# Designing an antibody against a Sel1 repeat family protein from Arundo donax

Target sequence: MYNISLCYNFGEGLAHDPVRAKKWLQLAADCGHKKALYECGIKLCAAGDKVKSLTYLELATRRGETAAAHMRDVIIESLSVANAQRALSDADKWKPRALHPRR

Starting antibody Fv, with heavy and light chains each numbered sequentially: VH: EVQLLESGGGLVQPGGSLRLSCAASGFTIGSYSMNWVRQAPGKGLEWVSSISGRSGTTYYADSLKGRFTISRDNSKNTLYLQMNSLRAEDTAVYYCARLGSLEDGIWGQGTLVTVSS VL: QSVLTQPPSASGTPGQRVTISCTGTSSYIEVILDVSWYQQLPGTAPKLLIYGNNKLASGVPNRFSGSKSGTSASLAISGLRSEDFADYYCGTDYRLPPAYVFGGGTRLEIK

Co-folded model of the target and the binder:
Amino acid sequence: MYNISLCYNFGEGLAHDPVRAKKWLQLAADCGHKKALYECGIKLCAAGDKVKSLTYLELATRRGETAAAHMRDVIIESLSVANAQRALSDADKWKPRALHPRR
Amino acid sequence: EVQLLESGGGLVQPGGSLRLSCAASGFTIGSYSMNWVRQAPGKGLEWVSSISGRSGTTYYADSLKGRFTISRDNSKNTLYLQMNSLRAEDTAVYYCARLGSLEDGIWGQGTLVTVSS
Amino acid sequence: QSVLTQPPSASGTPGQRVTISCTGTSSYIEVILDVSWYQQLPGTAPKLLIYGNNKLASGVPNRFSGSKSGTSASLAISGLRSEDFADYYCGTDYRLPPAYVFGGGTRLEIK
């Protein structure tokens, strides 16, 4: 899933397709892939959703993506105490999901 | 009111060392990512190093080749840059800064480091 | 290679509006994180103008504005004044490895 997201994102072996890259990236993140969690967190920050970004970056950091720790700290500094606590609480409750074929 | 004040710059010979200090007031330095930024005469801004607020993780520009060390002493509310094996191309004004997405991001006034025989 | 590209110079006349671009130079799949803009008057330290892509720093007049779209950010200055003669830098957190990065700077001349 993560490697397929990279192929669409950079146009390597597949046509460049940002929409499909995003879908594969999210699936990898839902399964707990640490680099996918980091990338999702970065994209959420860039889109302005810093609370959800912090949740993803905390999850990536806990799963050993040490590069995520810097951005996590930057985002915590920009949030209210309540919003940061909510994001970290969501990380505490988060569980990886099995991939389920649907409809 | 937040303030940053750099010190420790000066004239040094190639191969020498300096330690820069940045005293912070009006905020707790350990709660924020802190940065060193330099500017060679007539040139643009160049990020040098940062230390993450919460984690204390350090990062460096590749051009430094391991010659500089960022650190902080939270009990003194002070940021440091240890610079070793100095070269002529390290001649610059060195700023400490709280960068990024904060309304009150702040720069010090800078301290000049001159590396010359 | 520079991650953020700015034009090296810009110019305008008093009262005019000018924009300064800041573009990510990695693959177009990359996104720029929150962009800040800094003003450096001659002989002075930089100061923050814009944070969070489009938010004014304390004490900055609202004739300064910022925007971001995709891999590109823009600083706009309306009602140009002679005091706006300065160098302008964009900056953002760089994602791999984690670091901060500045654009090359834009010298704004007021004619």
């Amino acid at each position: 899933m993560y490697n397929i997201s990279l192929c669409y994102n950079f146009g390597e072996g597949l046509a460049h397709d940002p929409v499909r890259a995003k879908k594969w990236l999210q699936l990898a993140a839902d399964c707990g892939h640490k680099k996918a969690l980091y990338e999702c967190g970065i994209k959420l920050c860039a889109a302005g959703d810093k609370v959800k970004s912090l949740t993803y970056l905390e999850l990536a950091t806990r799963r050993g993506e040490t590069a995520a720790a810097h951005m996590r700290d930057v985002i915590i500094e920009s949030l209210s105490v309540a919003n940061a606590q909510r994001a970290l609480s969501d990380a505490d409750k988060w569980k990886p999901r099995a991939l389920h074929p649907r409809r | 009111e937040v303030q940053l004040l750099e010190s420790g710059g000066g004239l040094v010979q190639p191969g020498g060392s300096l330690r820069l200090s940045c005293a912070a007031s009006g905020f707790t330095i350990g709660s924020y990512s802190m940065n060193w930024v330099r500017q060679a005469p007539g040139k643009g801004l160049e990020w040098v190093s940062s230390i993450s607020g919460r984690s204390g993780t350090t990062y460096y520009a590749d051009s430094l080749k391991g010659r500089f060390t960022i650190s902080r002493d939270n009990s003194k509310n002070t940021l440091y840059l240890q610079m070793n094996s100095l070269r002529a191309e390290d001649t610059a004004v060195y700023y400490c800064a709280r960068l990024g997405s904060l309304e009150d991001g702040i720069w010090g006034q800078g301290t000049l480091v001159t590396v010359s025989s | 290679q520079s991650v953020l590209t700015q034009p090296p110079s810009a110019s305008g006349t008093p009262g005019q509006r000018v924009t300064i671009s800041c573009t990510g130079t990695s693959s177009y799949i990359e996104v720029i994180l929150d962009v800040s803009w800094y003003q450096q008057l001659p002989g002075t330290a930089p100061k923050l103008l814009i944070y969070g892509n489009n938010k004014l720093a304390s004490g900055v007049p609202n004739r300064f504005s910022g925007s971001k779209s995709g891999t590109s950010a823009s600083l706009a200055i309306s009602g140009l004044r002679s005091e706006d003669f300065a160098d302008y830098y964009c900056g953002t957190d760089y994602r791999l490895p984690p670091a901060y990065v500045f654009g090359g700077g834009t010298r704004l001349e007021i004619k």

All the structures and binding effects described here are computed, and none has been measured.

## Step 1: Heavy G53V + light I29T

We begin with heavy G53V + light I29T, and the predicted effect is negative. In the starting design, our first baseline, heavy G53 grazes target D73 and E77, while light I29 rests against target F10. The variant cannot be placed reliably on the target, so we have no new contacts to examine. Valine may crowd the glycine's space, or threonine may give up useful hydrophobic contact.

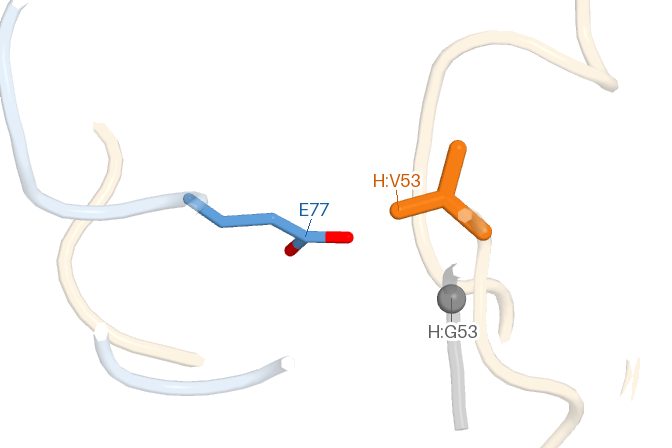
Heavy G53V near target E77, with the old side chain in gray, the new one in orange and target residues in blue. Here and below, any dashes link polar atoms that lie close in one sampled model; the description keeps to bonds found in a majority of the models.

## Step 2: Heavy S55R + light Y28Q + light L33R

Heavy S55R + light Y28Q + light L33R has a strongly negative predicted effect. In the baseline, heavy S55 hydrogen-bonds to target D73, light L33 lies against target I42 and M71, and light Y28 has no lasting contact. Again the model finds no dependable arrangement. Arginine plausibly suits neither a small hydrogen-bonding site nor a hydrophobic patch, though we cannot divide the blame.

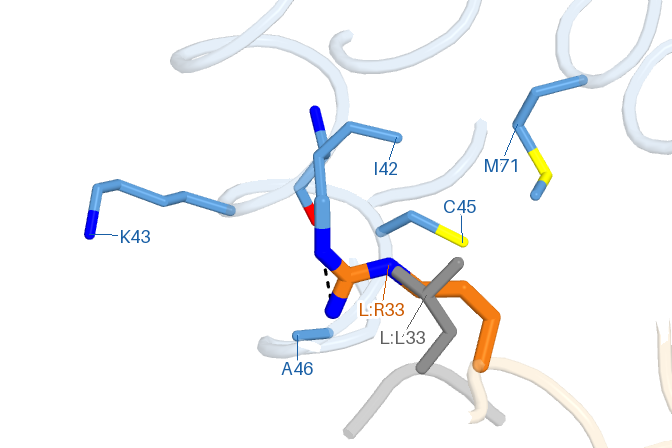
Light L33R with target I42, K43, C45, A46 and M71.

## Step 3: Light S27G + L33D + R95L

For light S27G + L33D + R95L, the prediction is strongly negative, and the complex remains uncertain. Light S27 has no stable contact to lose. Light R95, however, makes a backbone hydrogen bond with target Y38 and a salt bridge with target E39, and leucine cannot supply that charge. Notice too that light position 33 has now received both signs of charge. Its hydrophobic neighbours may tolerate neither.

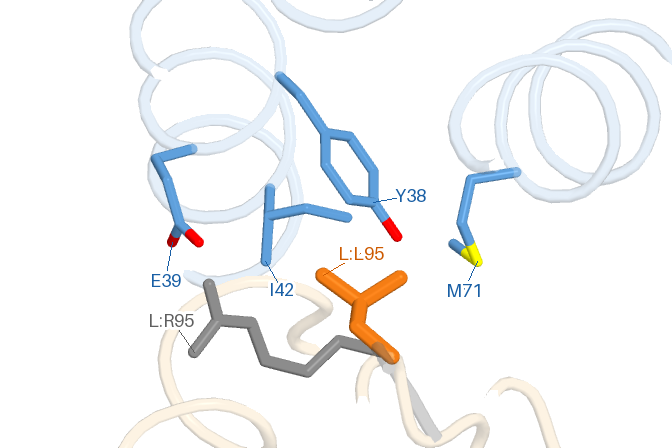
Light R95L, laid onto the earlier design's pose, with target Y38, E39, I42 and M71.

## Step 4: Heavy R54Y + L102R

With heavy R54Y + L102R, the predicted effect is positive, and this pair becomes the baseline. Heavy R54 makes a backbone hydrogen bond with target D73, but sits close to the like charge of target R72. Tyrosine removes that likely repulsion and lays its ring against target R72, I76 and L88.

Heavy R102 keeps the leucine's contact with target E77 and adds a hydrogen bond to its backbone. The antibody also shifts, gaining a hydrogen bond from heavy S52 to target D73 and losing one from light D93 to target H70. Either replacement, or both, could account for the improvement.

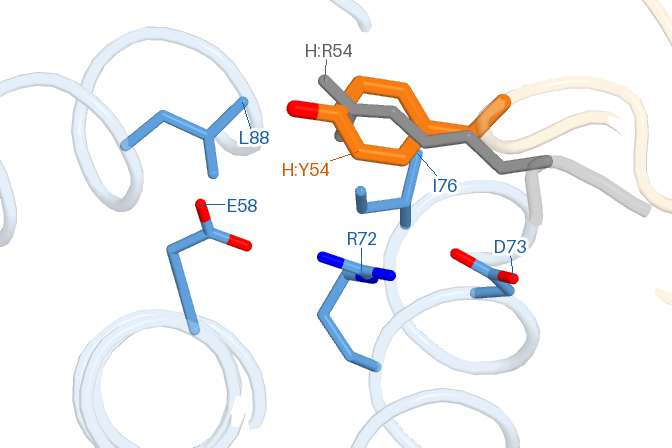
Heavy R54Y with target E58, R72, D73, I76 and L88.

## Step 5: Heavy Y54R + S101N

Next comes heavy Y54R + S101N, whose predicted effect is negative, so the baseline stands. As the antibody shifts, the restored arginine forms a salt bridge with target E58, but it again faces target R72 and loses target L88. Heavy S101 hydrogen-bonds to the backbone of target E77 and touches target S78, whereas asparagine only brushes S78. The new salt bridge apparently cannot cover these losses.

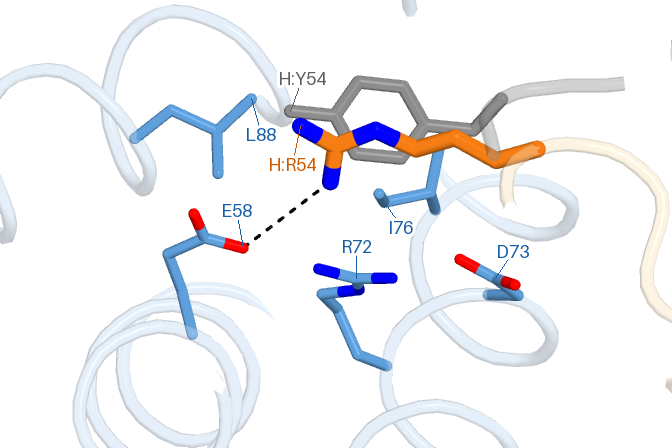
Heavy Y54R with target E58, R72, D73, I76 and L88.

## Step 6: Heavy S33T + light D93V

The predicted effect of heavy S33T + light D93V is neutral, and we keep the baseline. Threonine retains serine's hydroxyl, along with its side-chain and backbone hydrogen bonds to target E77. Light V93 still touches target V74 and also reaches target M71. Light position 93 therefore seems not to need a negative charge, at least in this combination.

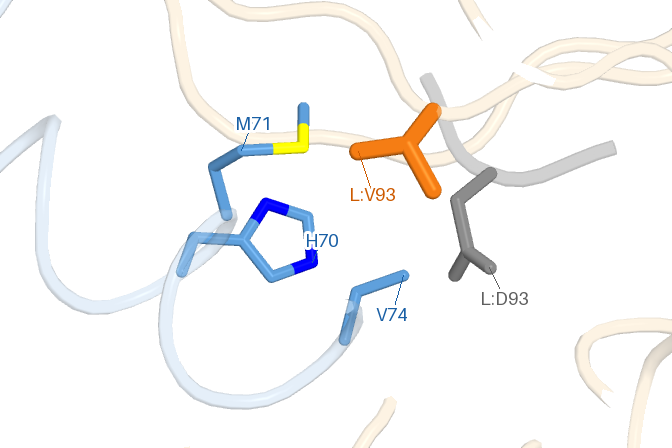
Light D93V with target H70, M71 and V74.

## Step 7: Heavy S33H + Y54K

Heavy S33H + Y54K comes out negative in the prediction and is set aside. In a shifted complex, histidine touches target H70 and V74 and keeps the backbone hydrogen bond to target E77, but the side-chain bond disappears. Lysine merely skims target D73 and L88, giving up the tyrosine's broad contact. Both the hydroxyl and the ring may be missed.

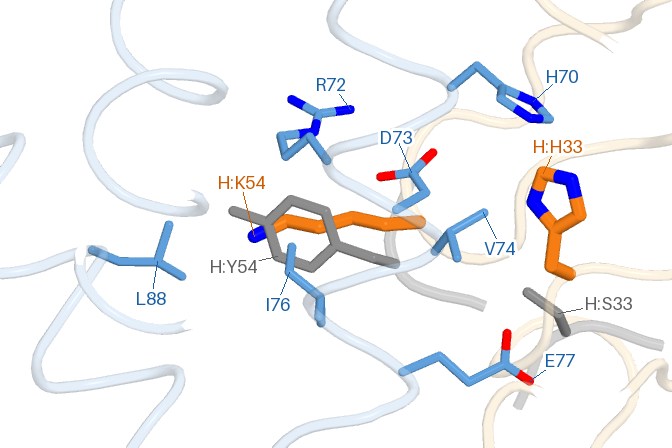
Heavy Y54K and S33H with target H70, R72, D73, V74, I76, E77 and L88.

## Step 8: Heavy Y54W + S55N + light D93N

Now consider heavy Y54W + S55N + light D93N. The predicted effect is negative, leaving the baseline in place. The antibody moves, and tryptophan holds on to target I76 and L88 but loses R72. Heavy N55 gives up the serine's hydrogen bond to target D73, while light N93 stays against target V74. A larger ring is evidently no guarantee, although the lost hydrogen bond could equally explain the result.

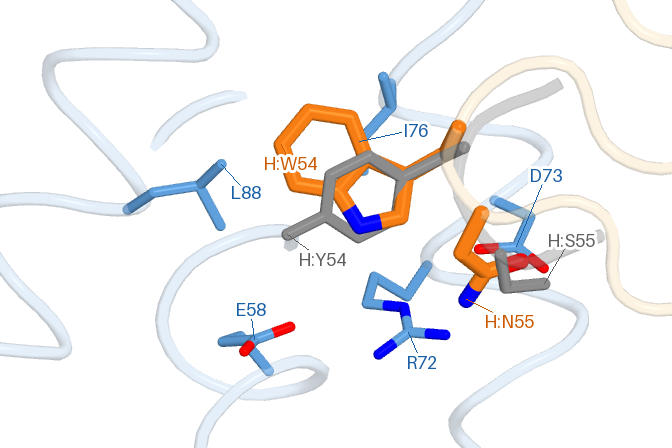
Heavy Y54W and S55N with target E58, R72, D73, I76 and L88.

## Step 9: Heavy G53A + light D34S + light R95H

The model assigns heavy G53A + light D34S + light R95H a negative effect, and we drop the set. In this baseline, heavy G53 makes a backbone hydrogen bond to target E77, but alanine has no sustained contact. Serine at light position 34 loses the aspartate's salt bridge with target K50. Light H95 keeps the arginine's contacts with target I42 and M71 and still bonds to Y38, now through a backbone hydrogen bond. The first two replacements look the likelier causes.

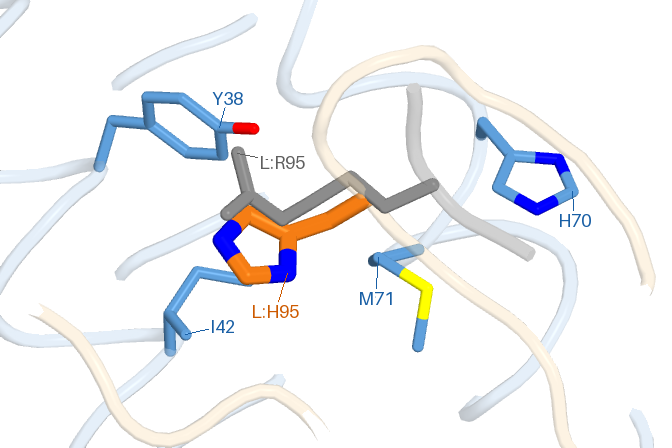
Light R95H with target Y38, I42, H70 and M71.

## Step 10: Heavy G53T + Y59F

Heavy G53T + Y59F produces a large negative predicted effect and is not kept. No trustworthy complex emerges. Phenylalanine removes only the hydroxyl from heavy Y59, which leans on target H70. Meanwhile, valine, alanine and threonine at heavy position 53 have all appeared in poorer designs. I would infer that the loop needs glycine's small size or backbone freedom beside target E77, though none was tested alone.

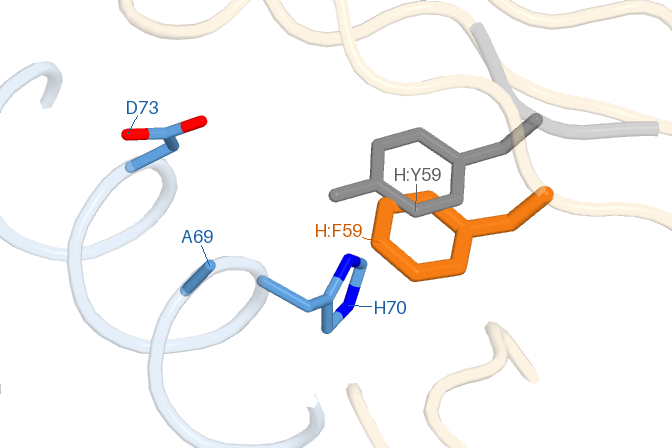
Heavy Y59F with target A69, H70 and D73.

## Step 11: Light L33F + L96R

For light L33F + L96R, the predicted effect is positive, and we carry both forward. In the baseline, light L33 reaches only target M71. Phenylalanine spreads across target C45, M71, V74 and I75, a hydrophobic surface well suited to a flat ring. That also fits the poor showing of charged residues here.

Light R96 only grazes target E39, where leucine has no regular contact, and heavy R102 loses its hydrogen bond to the target E77 backbone. The ring is the more persuasive explanation, but it is not isolated.

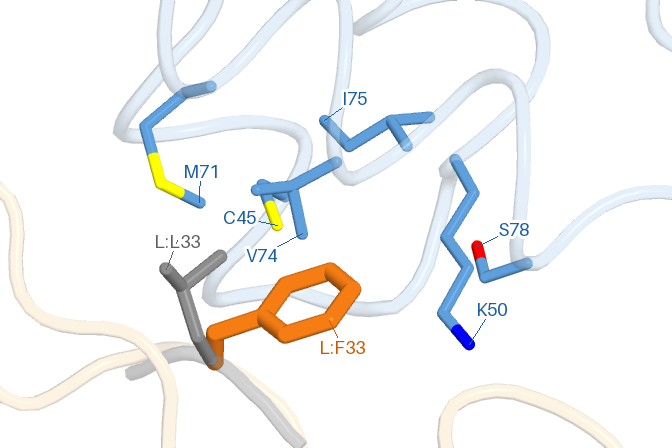
Light L33F with target C45, K50, M71, V74, I75 and S78.

## Step 12: Heavy S101G + light L56R + light Y94S

Heavy S101G + light L56R + light Y94S gives a positive predicted effect and forms the new baseline. The replaced residues' own contacts do not explain this. Heavy position 101 hardly meets the target before or after, light position 56 has no consistent contact, and light S94 loses the tyrosine's backbone hydrogen bond to target H70.

So look next door, at heavy R102. It gains a hydrogen bond to the target I76 backbone, a backbone-to-backbone bond with E77 and contact with S80, although light F33 slips off target C45. Glycine may let the heavy loop settle more closely, which asparagine in step 5 might not allow.

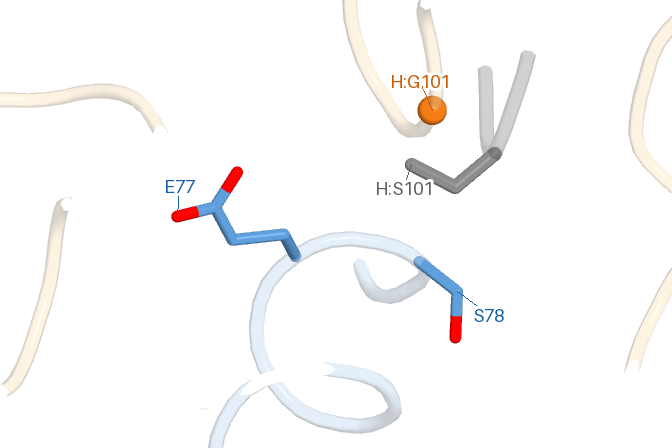
Heavy S101G with target E77 and S78.

## Step 13: Heavy T57N + light A99E

With heavy T57N + light A99E, the predicted effect is essentially neutral, so the baseline stays. Heavy position 57 remains at the fringe, near target D73. Light E99 meets target H70 more fully than alanine does, and light S94 gains a backbone hydrogen bond to it, but light P98 loses its contact there. These exchanges may simply cancel.

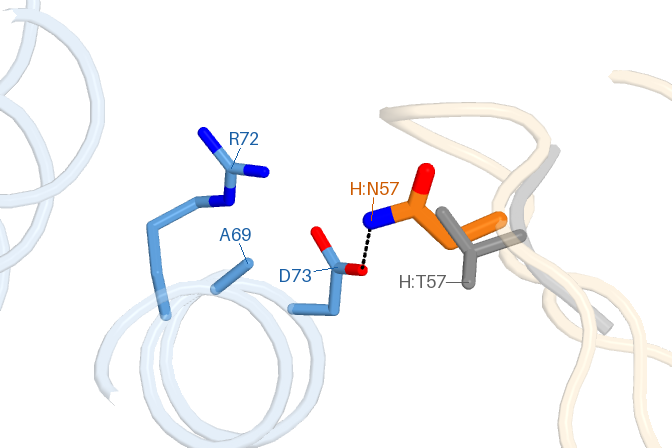
Heavy T57N with target A69, R72 and D73.

## Step 14: Light V31I + D93K

The predicted effect of light V31I + D93K is strongly negative, and neither is retained. Isoleucine loses the valine's contact with target A46. Lysine stays against target V74 and forms a salt bridge with target E77, which sounds attractive. But heavy G53 loses its bond to that same glutamate, heavy Y59 leaves target H70, and heavy R102 loses its bond to target I76. The long lysine may disturb the heavy chain's network in a way that the compact valine of step 6 does not.

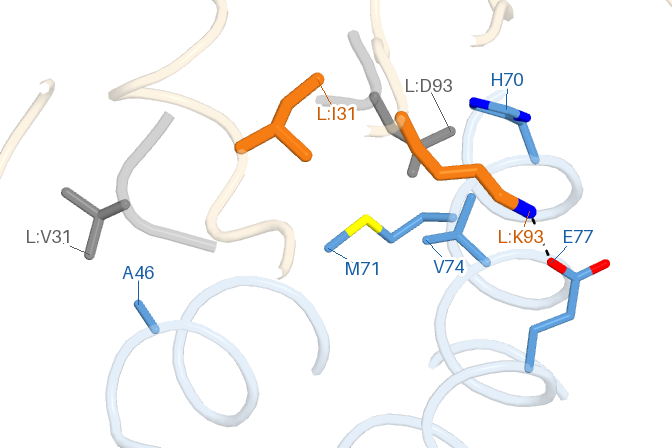
Light D93K and V31I with target A46, H70, M71, V74 and E77.

## Step 15: Heavy S55Q + light D34Y + light A99Q

Heavy S55Q + light D34Y + light A99Q is predicted to have a negative effect, so the baseline holds. Heavy Q55 hydrogen-bonds to target R72 in place of D73. Light Y34 touches target K50 and S78, but trades the K50 salt bridge for a hydrogen bond, while light position 99 stays marginal. Heavy S52 and G53 also lose their bonds to target D73 and E77. The new contacts seem to be poor substitutes for the old.

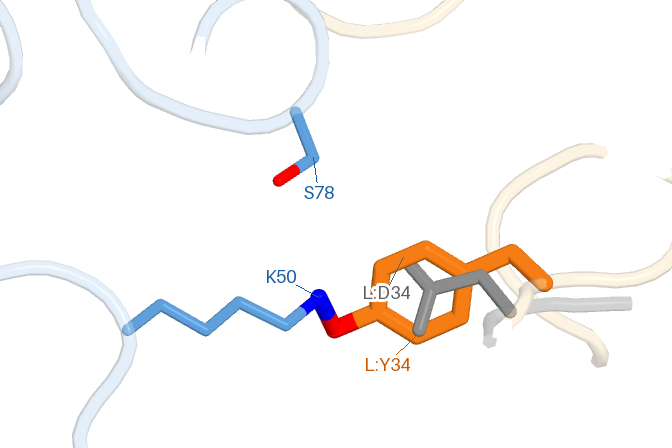
Light D34Y with target K50 and S78.

## The resulting design

The best design overall comes from step 12 and carries heavy R54Y + S101G + L102R and light L33F + L56R + Y94S + L96R. Its predicted binding is far better than the starting design's, with moderate confidence in the modelled interface.

Final sequence: VH: EVQLLESGGGLVQPGGSLRLSCAASGFTIGSYSMNWVRQAPGKGLEWVSSISGYSGTTYYADSLKGRFTISRDNSKNTLYLQMNSLRAEDTAVYYCARLGGREDGIWGQGTLVTVSS VL: QSVLTQPPSASGTPGQRVTISCTGTSSYIEVIFDVSWYQQLPGTAPKLLIYGNNKRASGVPNRFSGSKSGTSASLAISGLRSEDFADYYCGTDSRRPPAYVFGGGTRLEIK

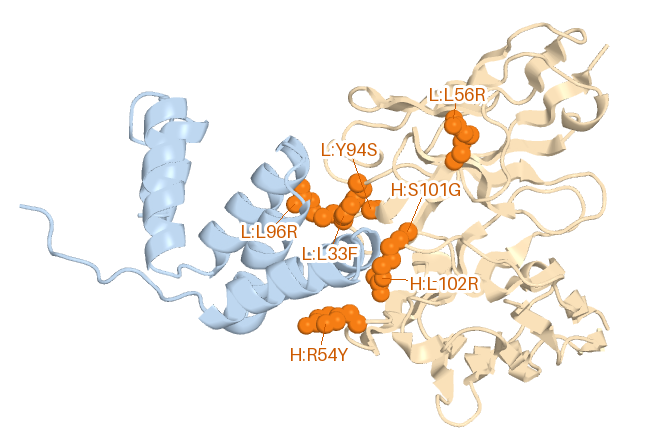
The whole final complex, with the target in pale blue, the antibody in pale orange and side chains that differ from the start as orange spheres.

## What this target wants from a binder

Around target D73 and E77, the predictions favor small hydrogen-bonding residues: serine at heavy positions 52 and 55, serine or threonine at 33, and glycine at 53. They favor tyrosine at heavy 54, against target R72, I76 and L88. Heavy R102, preceded by glycine, follows the target backbone at I76 and E77 and reaches L79, S80 and V81.

On the light chain, they favor hydrophobic V31, I32 and F33 over target I42, C45, A46, M71 and V74, with D34 paired to target K50. Light R95 hydrogen-bonds to target Y38, and light P98 and heavy Y59 rest against target H70.

Since every replacement is tested in company, the warnings are inferences too. The predictions disfavor charge at light 33, positive charge at heavy 54, anything larger at heavy 53 or 55, lysine at light 93, and loss of the light D34 salt bridge. Above all, they favor keeping the hydrogen bonds around target D73 and E77 over adding a salt bridge that disrupts them.